User: The target is a C_GCAxxG_C_C family protein from Chloroflexota. Its site is made of helical stretches and neighbouring loops, and the binder is an 84-residue minibinder.

Target sequence: MNSDPSIRARELFETTGFYCAESVLLAVAEHLNIHSELIPRIASGFCSGMARTGGMCGAVSGGIMAIGLAMGRNAPTDDLDPCYQAVRAFLNRFSAQYQALSCLELTGVHLGTLEGQVAFQAKGQIKLCADYVGNATRLVVEIIGDKIR

Starting binder: PSEESEEEEEEIQREKERIVEQIREMAEKAKEQGLAAVKMAIDLLRSIKEMLEEEEIDEELLKELKEIIEEFIKELKEEEKKLQ

Predicted complex (target, then binder):
């Protein structure tokens, strides 16, 4: 198995048919040796900018879910601040690199329309989305490694 | 029968042809860009088919468009197999 989660996330996205949020979540889960029949299933609705509505990039929402795997809570009395700090760091670093967090802003197209899908393919945007997936995964792993050590 | 009726039929045929050409362009570009693009194009075509069922369009036209879309899906699935 490839030990680099960023490369694994790109591989899942480019070769297996998983989309952006699914690929990030699954790659991080594999890295953490976390296995569940709910993974990547819970991420599916976040893919394609939240089901092609132009919403949050799936690489970003997948990254947030993946941070939750490592640092989330199961009781309302557990401390939430470490998870929030990690999410804020992730979002700040992603947006500093790409200047946007939504699928529509990052791609310039609305995937819920035929015209948007035609433009997406014509621009070769899938390769840039693979970069978002890989880089989001790398950021998550760096951030959770700093926090859970 | 009137000029307005013939004009409406011609416009419907032009819109059908426009939709089909957009789908063809998407499918061809997807094949150039690899497996992920092909899988995404298949999923979008299925979504378009469902959206057309929600439109109040002629049943014969709807059936024709769905058949054309299924042909593109089959073509993309053949490409998917080659890329895997």

How do the two meet?

Expert: Every structure and outcome here is computed, so what is said about binding is a prediction and has not been measured.

On the binder's first helix, Arg18 forms a salt bridge with target Glu115, while Ile19, Gln22, Met26 and Lys29 rest against target Leu114, Val118, Gln121 and Ala122, respectively. On its second helix, the backbone of Ala37 hydrogen-bonds to target Gln121, and Asp43 to target Tyr19. Binder Met40 lies against target Tyr19, Phe120 and Ile126, and binder Ala36, Leu44 and Ile48 meet target Glu14, Gln117 and Leu114.

User: Each trial changes the best design so far. What do Ile23Met and Ala37Arg do to the starting binder?

Expert: The modelled interface deteriorates. Binder Ile23, on the first helix, has no lasting target contact, whereas Ala37 sits close enough to bond through its backbone to target Gln121. The variant cannot be placed reliably. Arginine may be too large for that close approach, though either change could be responsible.

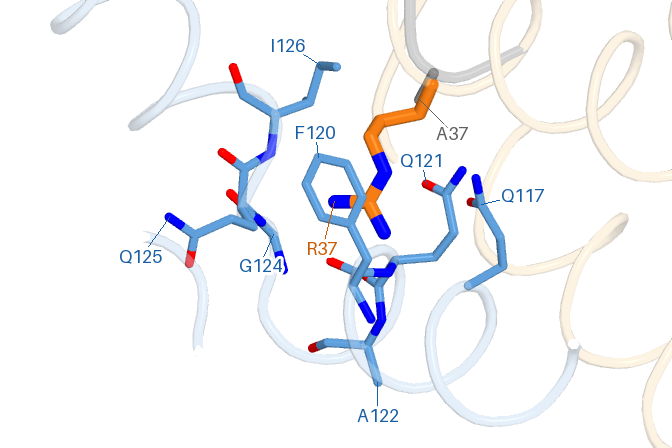
Ala37Arg is overlaid on the earlier design's pose near target Gln121 and Ile126, with the old side chain gray, the new one orange and target residues blue. Throughout, dashed lines are the polar contacts of just the one model drawn; a bond that most other predictions lack is treated as absent in the text.

User: What about Met26Arg with Lys29Ser?

Expert: This pair also makes the modelled interface worse. The original first-helix residues lean on target Gln121 and Ala122, and no dependable arrangement emerges for their replacements. Putting a charge in place of methionine's nonpolar surface is one possible cause.

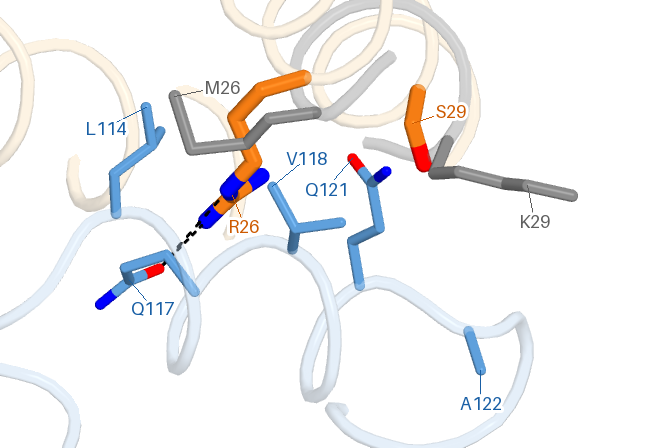
Met26Arg and Lys29Ser are shown with target Val118, Gln121 and Ala122.

User: And Ala30Asn with Gln33Tyr?

Expert: The modelled interface deteriorates. Both first-helix positions start out grazing target Gln121, with binder Gln33 also near target Gly124 and Ile126. Larger side chains might crowd this corner, but the variant's placement is too uncertain to tell.

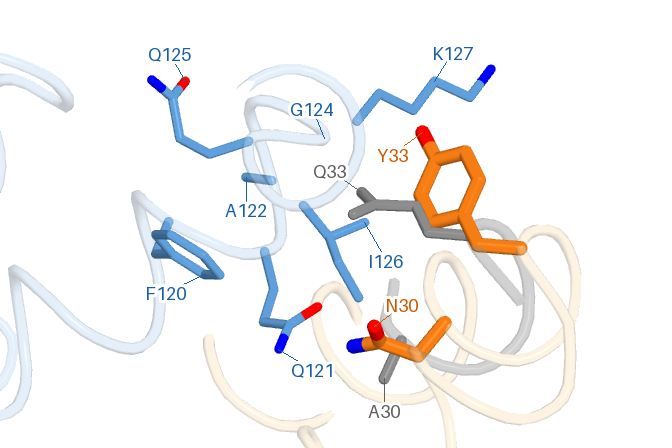
Gln33Tyr and Ala30Asn appear beside target Gln121, Gly124 and Ile126.

User: How does Ile23Glu fare alone?

Expert: It worsens the modelled interface and leaves the binding arrangement unresolved. Binder Ile23 makes no consistent target contact, so contacts do not explain this. It may support packing between the binder's helices, a job that suits a charged glutamate poorly.

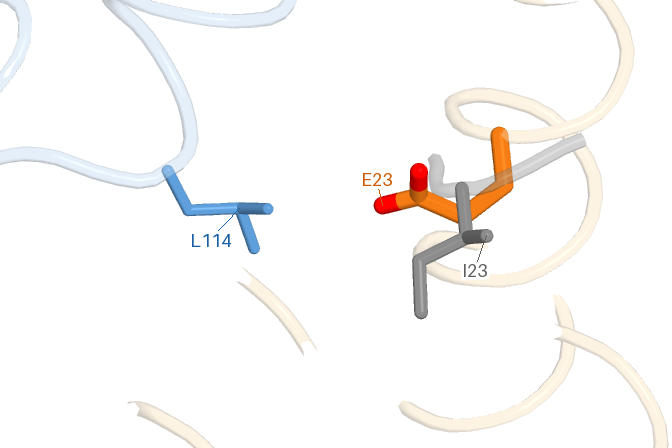
Ile23Glu is shown with target Leu114.

User: What happens with Leu35His and Ala37Leu, on the second helix?

Expert: The result is a poorer modelled interface. Beforehand, binder Leu35 brushes target Thr15 and Ala37 bonds to target Gln121; afterwards, no contacts can be trusted. Bulk at position 37 is again a suspect, though the histidine may contribute.

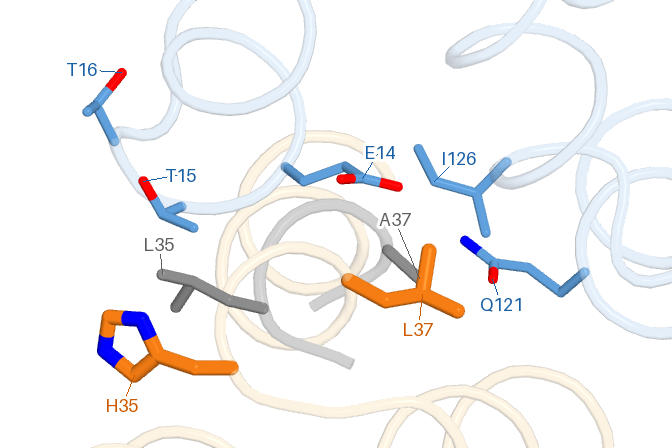
Ala37Leu and Leu35His appear with target Thr15, Gln121 and Ile126.

User: What about Ala30Thr and Met40Leu?

Expert: The modelled interface is essentially unchanged, so neither is kept. Binder Thr30 turns a faint contact with target Gln121 into a hydrogen bond, and Leu40 covers target Tyr19, Phe120 and Ile126 as methionine does. Binder Met51 also reaches target Gln117. Another nonpolar side chain seems acceptable against the aromatic rings, but the added contacts bring no net gain.

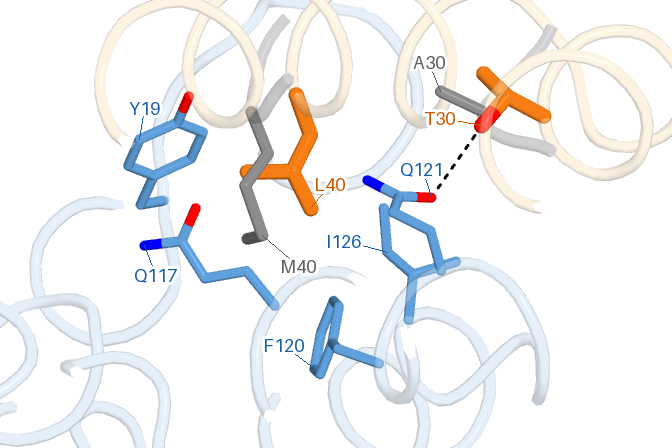
Met40Leu and Ala30Thr are drawn with target Tyr19, Phe120, Gln121 and Ile126.

User: And Ala37Thr with Lys39Leu?

Expert: The modelled interface holds about level, and the starting design stays. Binder position 37 trades its backbone bond to target Gln121 for contact with target Ile126. Binder Lys39 only skims the target around Thr15 to Tyr19, whereas Leu39 rests on target Gly17 and bonds through its backbone to Tyr19. Gains and losses may cancel.

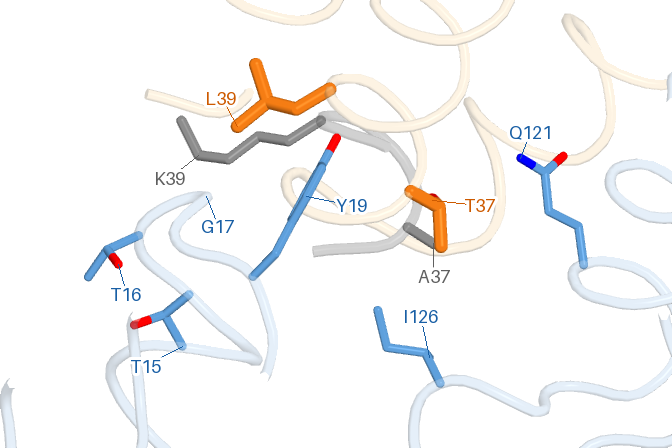
Lys39Leu and Ala37Thr are shown near target Gly17, Tyr19, Gln121 and Ile126.

User: What does Gln22Asn do?

Expert: It leaves the modelled interface much the same and is not carried forward. The shorter amide on the first helix retains contact with target Val118 and adds target Leu114, suggesting that either length fits here.

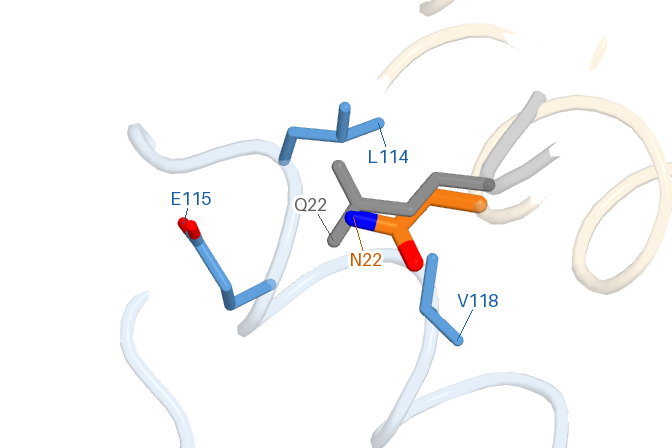
Gln22Asn appears with target Leu114, Glu115 and Val118.

User: How about Ala30Arg with Ile48Leu?

Expert: The modelled interface deteriorates. Binder Ala30 lies just within reach of target Gln121, and Ile48, on the second helix, sits against target Leu114. With no credible placement for the variant, arginine's bulk and leucine's different branching both remain possible causes.

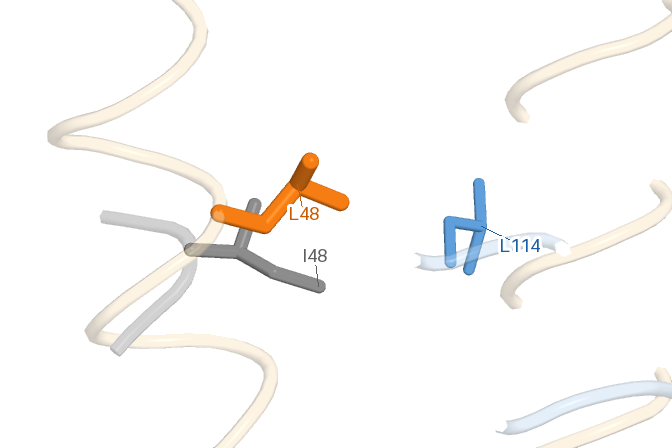
Ile48Leu is drawn beside target Leu114.

User: What does Gln33Asn do alone?

Expert: The modelled interface improves greatly, making this the best design so far. Binder Gln33 only grazes the target, whereas Asn33 hydrogen-bonds to both the backbone and the side chain of target Gln121. Being one methylene shorter probably puts the amide where it can pair with those groups. The gain comes even though binder Met40 loses contact with target Tyr19 and Ile126.

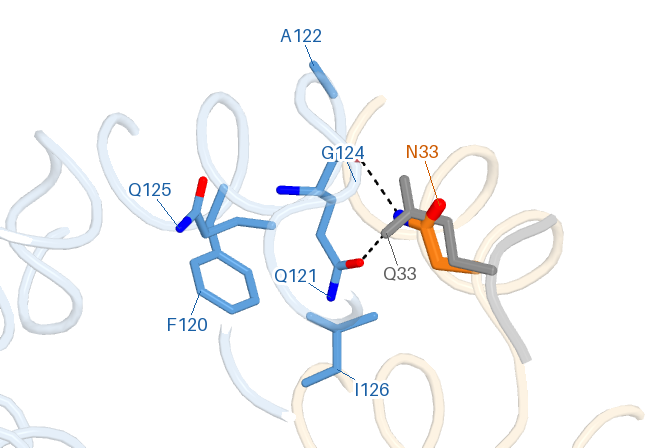
Gln33Asn is shown with target Gln121, Gly124 and Ile126.

User: From that design, what follows from Ile19Ser and Asn33Ile?

Expert: The modelled interface deteriorates sharply, with no reliable arrangement. Isoleucine's side chain cannot make the hydrogen bonds that binder Asn33 offers target Gln121, which is a plausible cause. Binder Ile19 has only a light contact with target Leu114 at this stage, but its replacement could matter too.

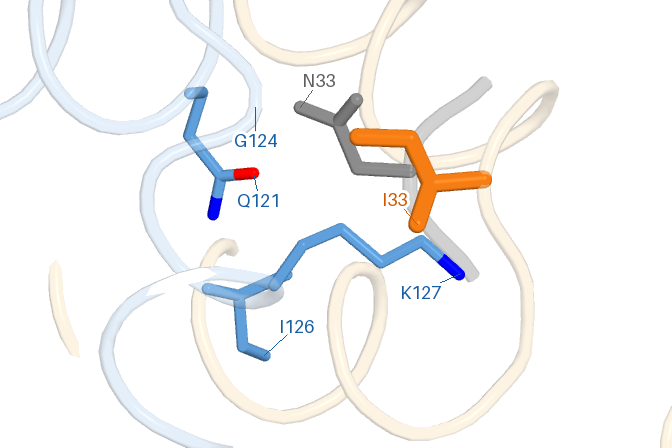
Asn33Ile appears near target Gln121, Gly124, Ile126 and Lys127.

User: And Ala30Leu with Ala37Ile?

Expert: They give a far worse modelled interface. Both binder alanines sit by target Gln121, Ala30 touching lightly and Ala37 bonding through its backbone. The new contacts are uncertain, but larger side chains could hold the helices away from that glutamine.

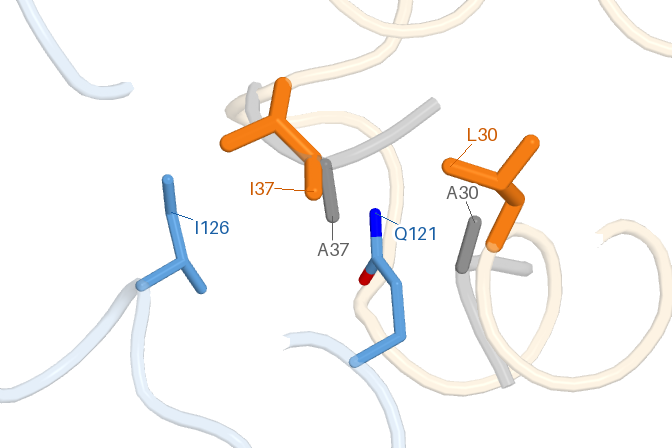
Ala37Ile and Ala30Leu are overlaid on the earlier design's pose beside target Gln121 and Ile126.

User: What about Ile12Ala and Lys29Gly, both on the first helix?

Expert: The modelled interface improves, and both changes are kept. Binder position 12 has no stable target contact either way, and Gly29 gives up most of lysine's contact with target Gln121 and Ala122. Elsewhere, binder Asn33 gains contact with target Gly124 and Lys127 but loses its bond to the Gln121 side chain. Binder Met40 regains target Tyr19, while Ile23 loses a contact it has picked up with target Leu114. The binder may be settling differently, but these contacts do not clearly explain the gain or show which change brings it.

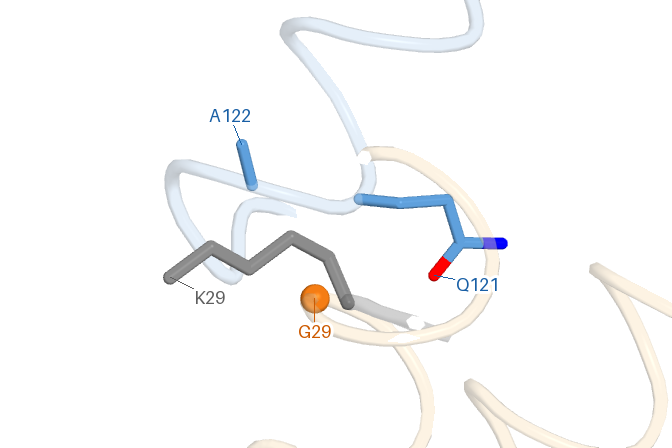
Lys29Gly is drawn with target Gln121 and Ala122.

User: How do Leu44Gln and Ser47Asn fare?

Expert: Together they improve the modelled interface and join the best design so far. On the second helix, Leu44 lies against target Arg52 and Gln117; Gln44 keeps the latter contact and also touches and hydrogen-bonds to target Gln121. Binder Ser47 bonds to target Arg52, whereas Asn47 rests against it and bonds to target Gln117. Binder Met51 gains target Thr113 and Leu114, while Asn33 lets go of target Gly124 and Lys127. Amides both donate and accept hydrogen bonds, which probably suits these target glutamines, though the credit belongs to the pair.

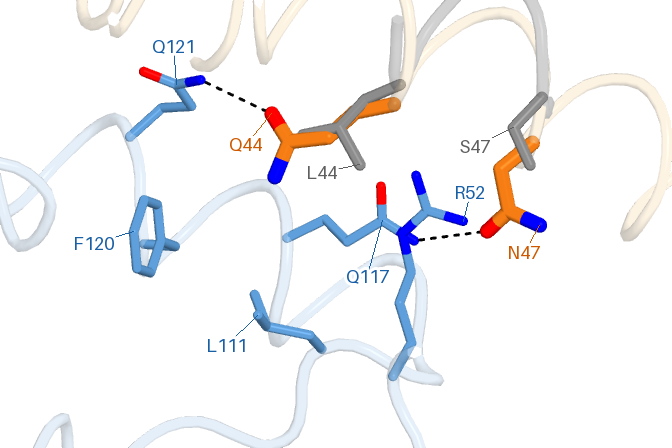
Leu44Gln and Ser47Asn appear with target Arg52, Gln117 and Gln121.

User: What happens with Ala30Gln and Asn33Val?

Expert: A large deterioration of the modelled interface follows, and the binder has no clear placement. Valine lacks the amide with which binder Asn33 bonds to the backbone of target Gln121. Glutamine may also crowd the spot where binder Ala30 grazes that same residue.

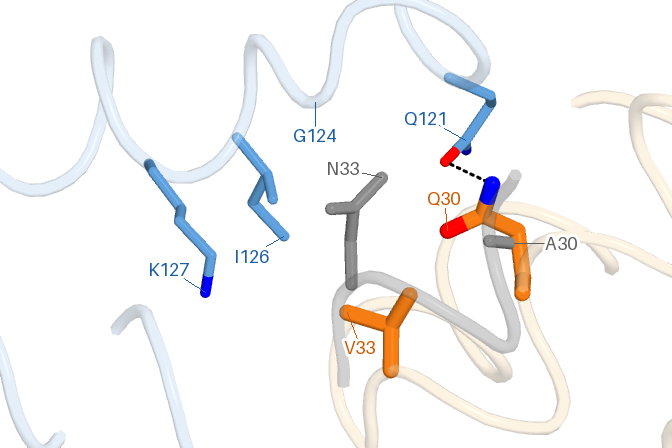
Asn33Val and Ala30Gln are shown near target Gln121, Gly124 and Ile126.

User: And Met40Ser with Ala41Ile?

Expert: The modelled interface becomes much worse. Binder Met40 covers target Tyr19 and Phe120, while neighbouring Ala41 just reaches target Gln121. The variant's contacts cannot be assigned, but small, polar serine would probably cover the rings poorly, and isoleucine may add bulk where there is little room.

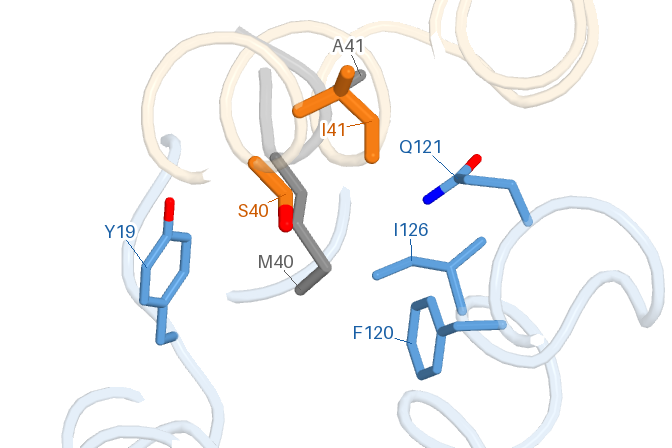
Met40Ser and Ala41Ile are drawn with target Tyr19, Phe120 and Gln121.

User: What about Ala30Leu with Ala37Arg?

Expert: The modelled interface deteriorates severely, leaving no trustworthy arrangement. In the best design so far, binder Ala30 brushes target Gln121, and Ala37 bonds to it while nestling against target Ile126. Crowding would fit the earlier trials, where threonine is tolerated at either position and every pair containing something larger does worse.

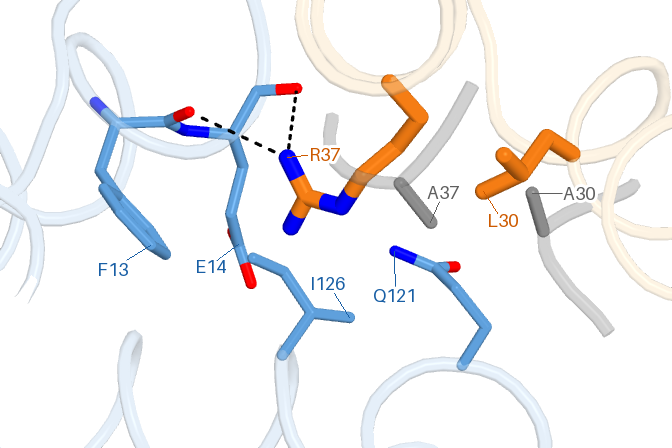
Ala37Arg and Ala30Leu appear with target Phe13, Glu14, Gln121 and Ile126.

User: What does Met26Thr do?

Expert: It makes the modelled interface worse. Binder Met26 lies against target Val118 and Gln121, while Thr26 only skims them and target Gln117. Binder Glu25 also loses target Ala122, and new contacts from binder Gln22 to target Val118 and binder Ala30 to target Gln121 do not compensate. Taken with the earlier arginine variant, this suggests that the position needs both reach and nonpolar character.

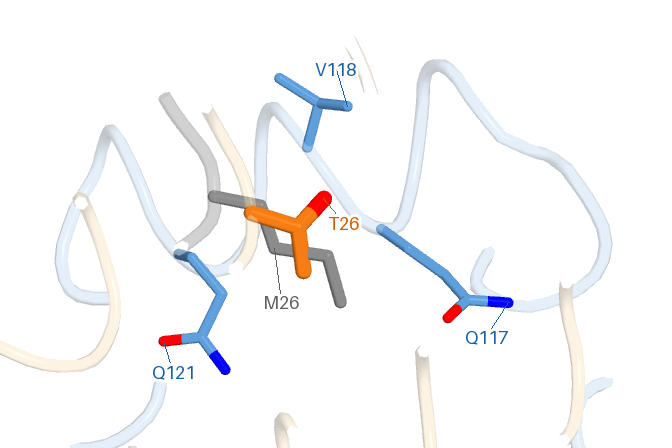
Met26Thr is shown with target Gln117, Val118 and Gln121.

User: Which design is best overall?

Expert: It is the one carrying Ile12Ala, Lys29Gly, Gln33Asn, Leu44Gln and Ser47Asn. Its modelled interface is far better than the starting one and is predicted with confidence.

Its sequence is: PSEESEEEEEEAQREKERIVEQIREMAEGAKENGLAAVKMAIDQLRNIKEMLEEEEIDEELLKELKEIIEEFIKELKEEEKKLQ

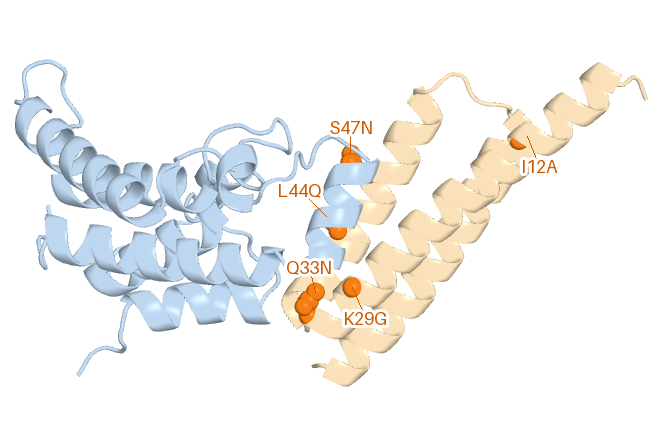
The whole final complex has the target in pale blue and the binder in pale orange, with side chains that differ from the start as orange spheres.

User: What does this target want from a binder?

Expert: The predictions favor surrounding target Gln121 with hydrogen-bond partners: binder Asn33, Gln44 and the backbone of Ala37. The short amide at position 33 has the clearest support, since it brings a large gain alone. Gln44 is favored together with Asn47, which bonds to target Gln117.

Around that polar centre, they favor nonpolar cover. Binder Met26 reaches target Val118, Ile48 and Met51 meet target Leu114, and Met40 lies on target Tyr19 and Phe120, where leucine also seems acceptable. Binder Asp43 adds a hydrogen bond to that tyrosine.

They disfavor a short side chain at binder position 26 and glutamate at 23. On the weaker evidence of paired changes, they also disfavor nonpolar or aromatic residues at 33, serine at 40, and anything larger than threonine at 30 or 37, where the binder appears to need a close approach to the target.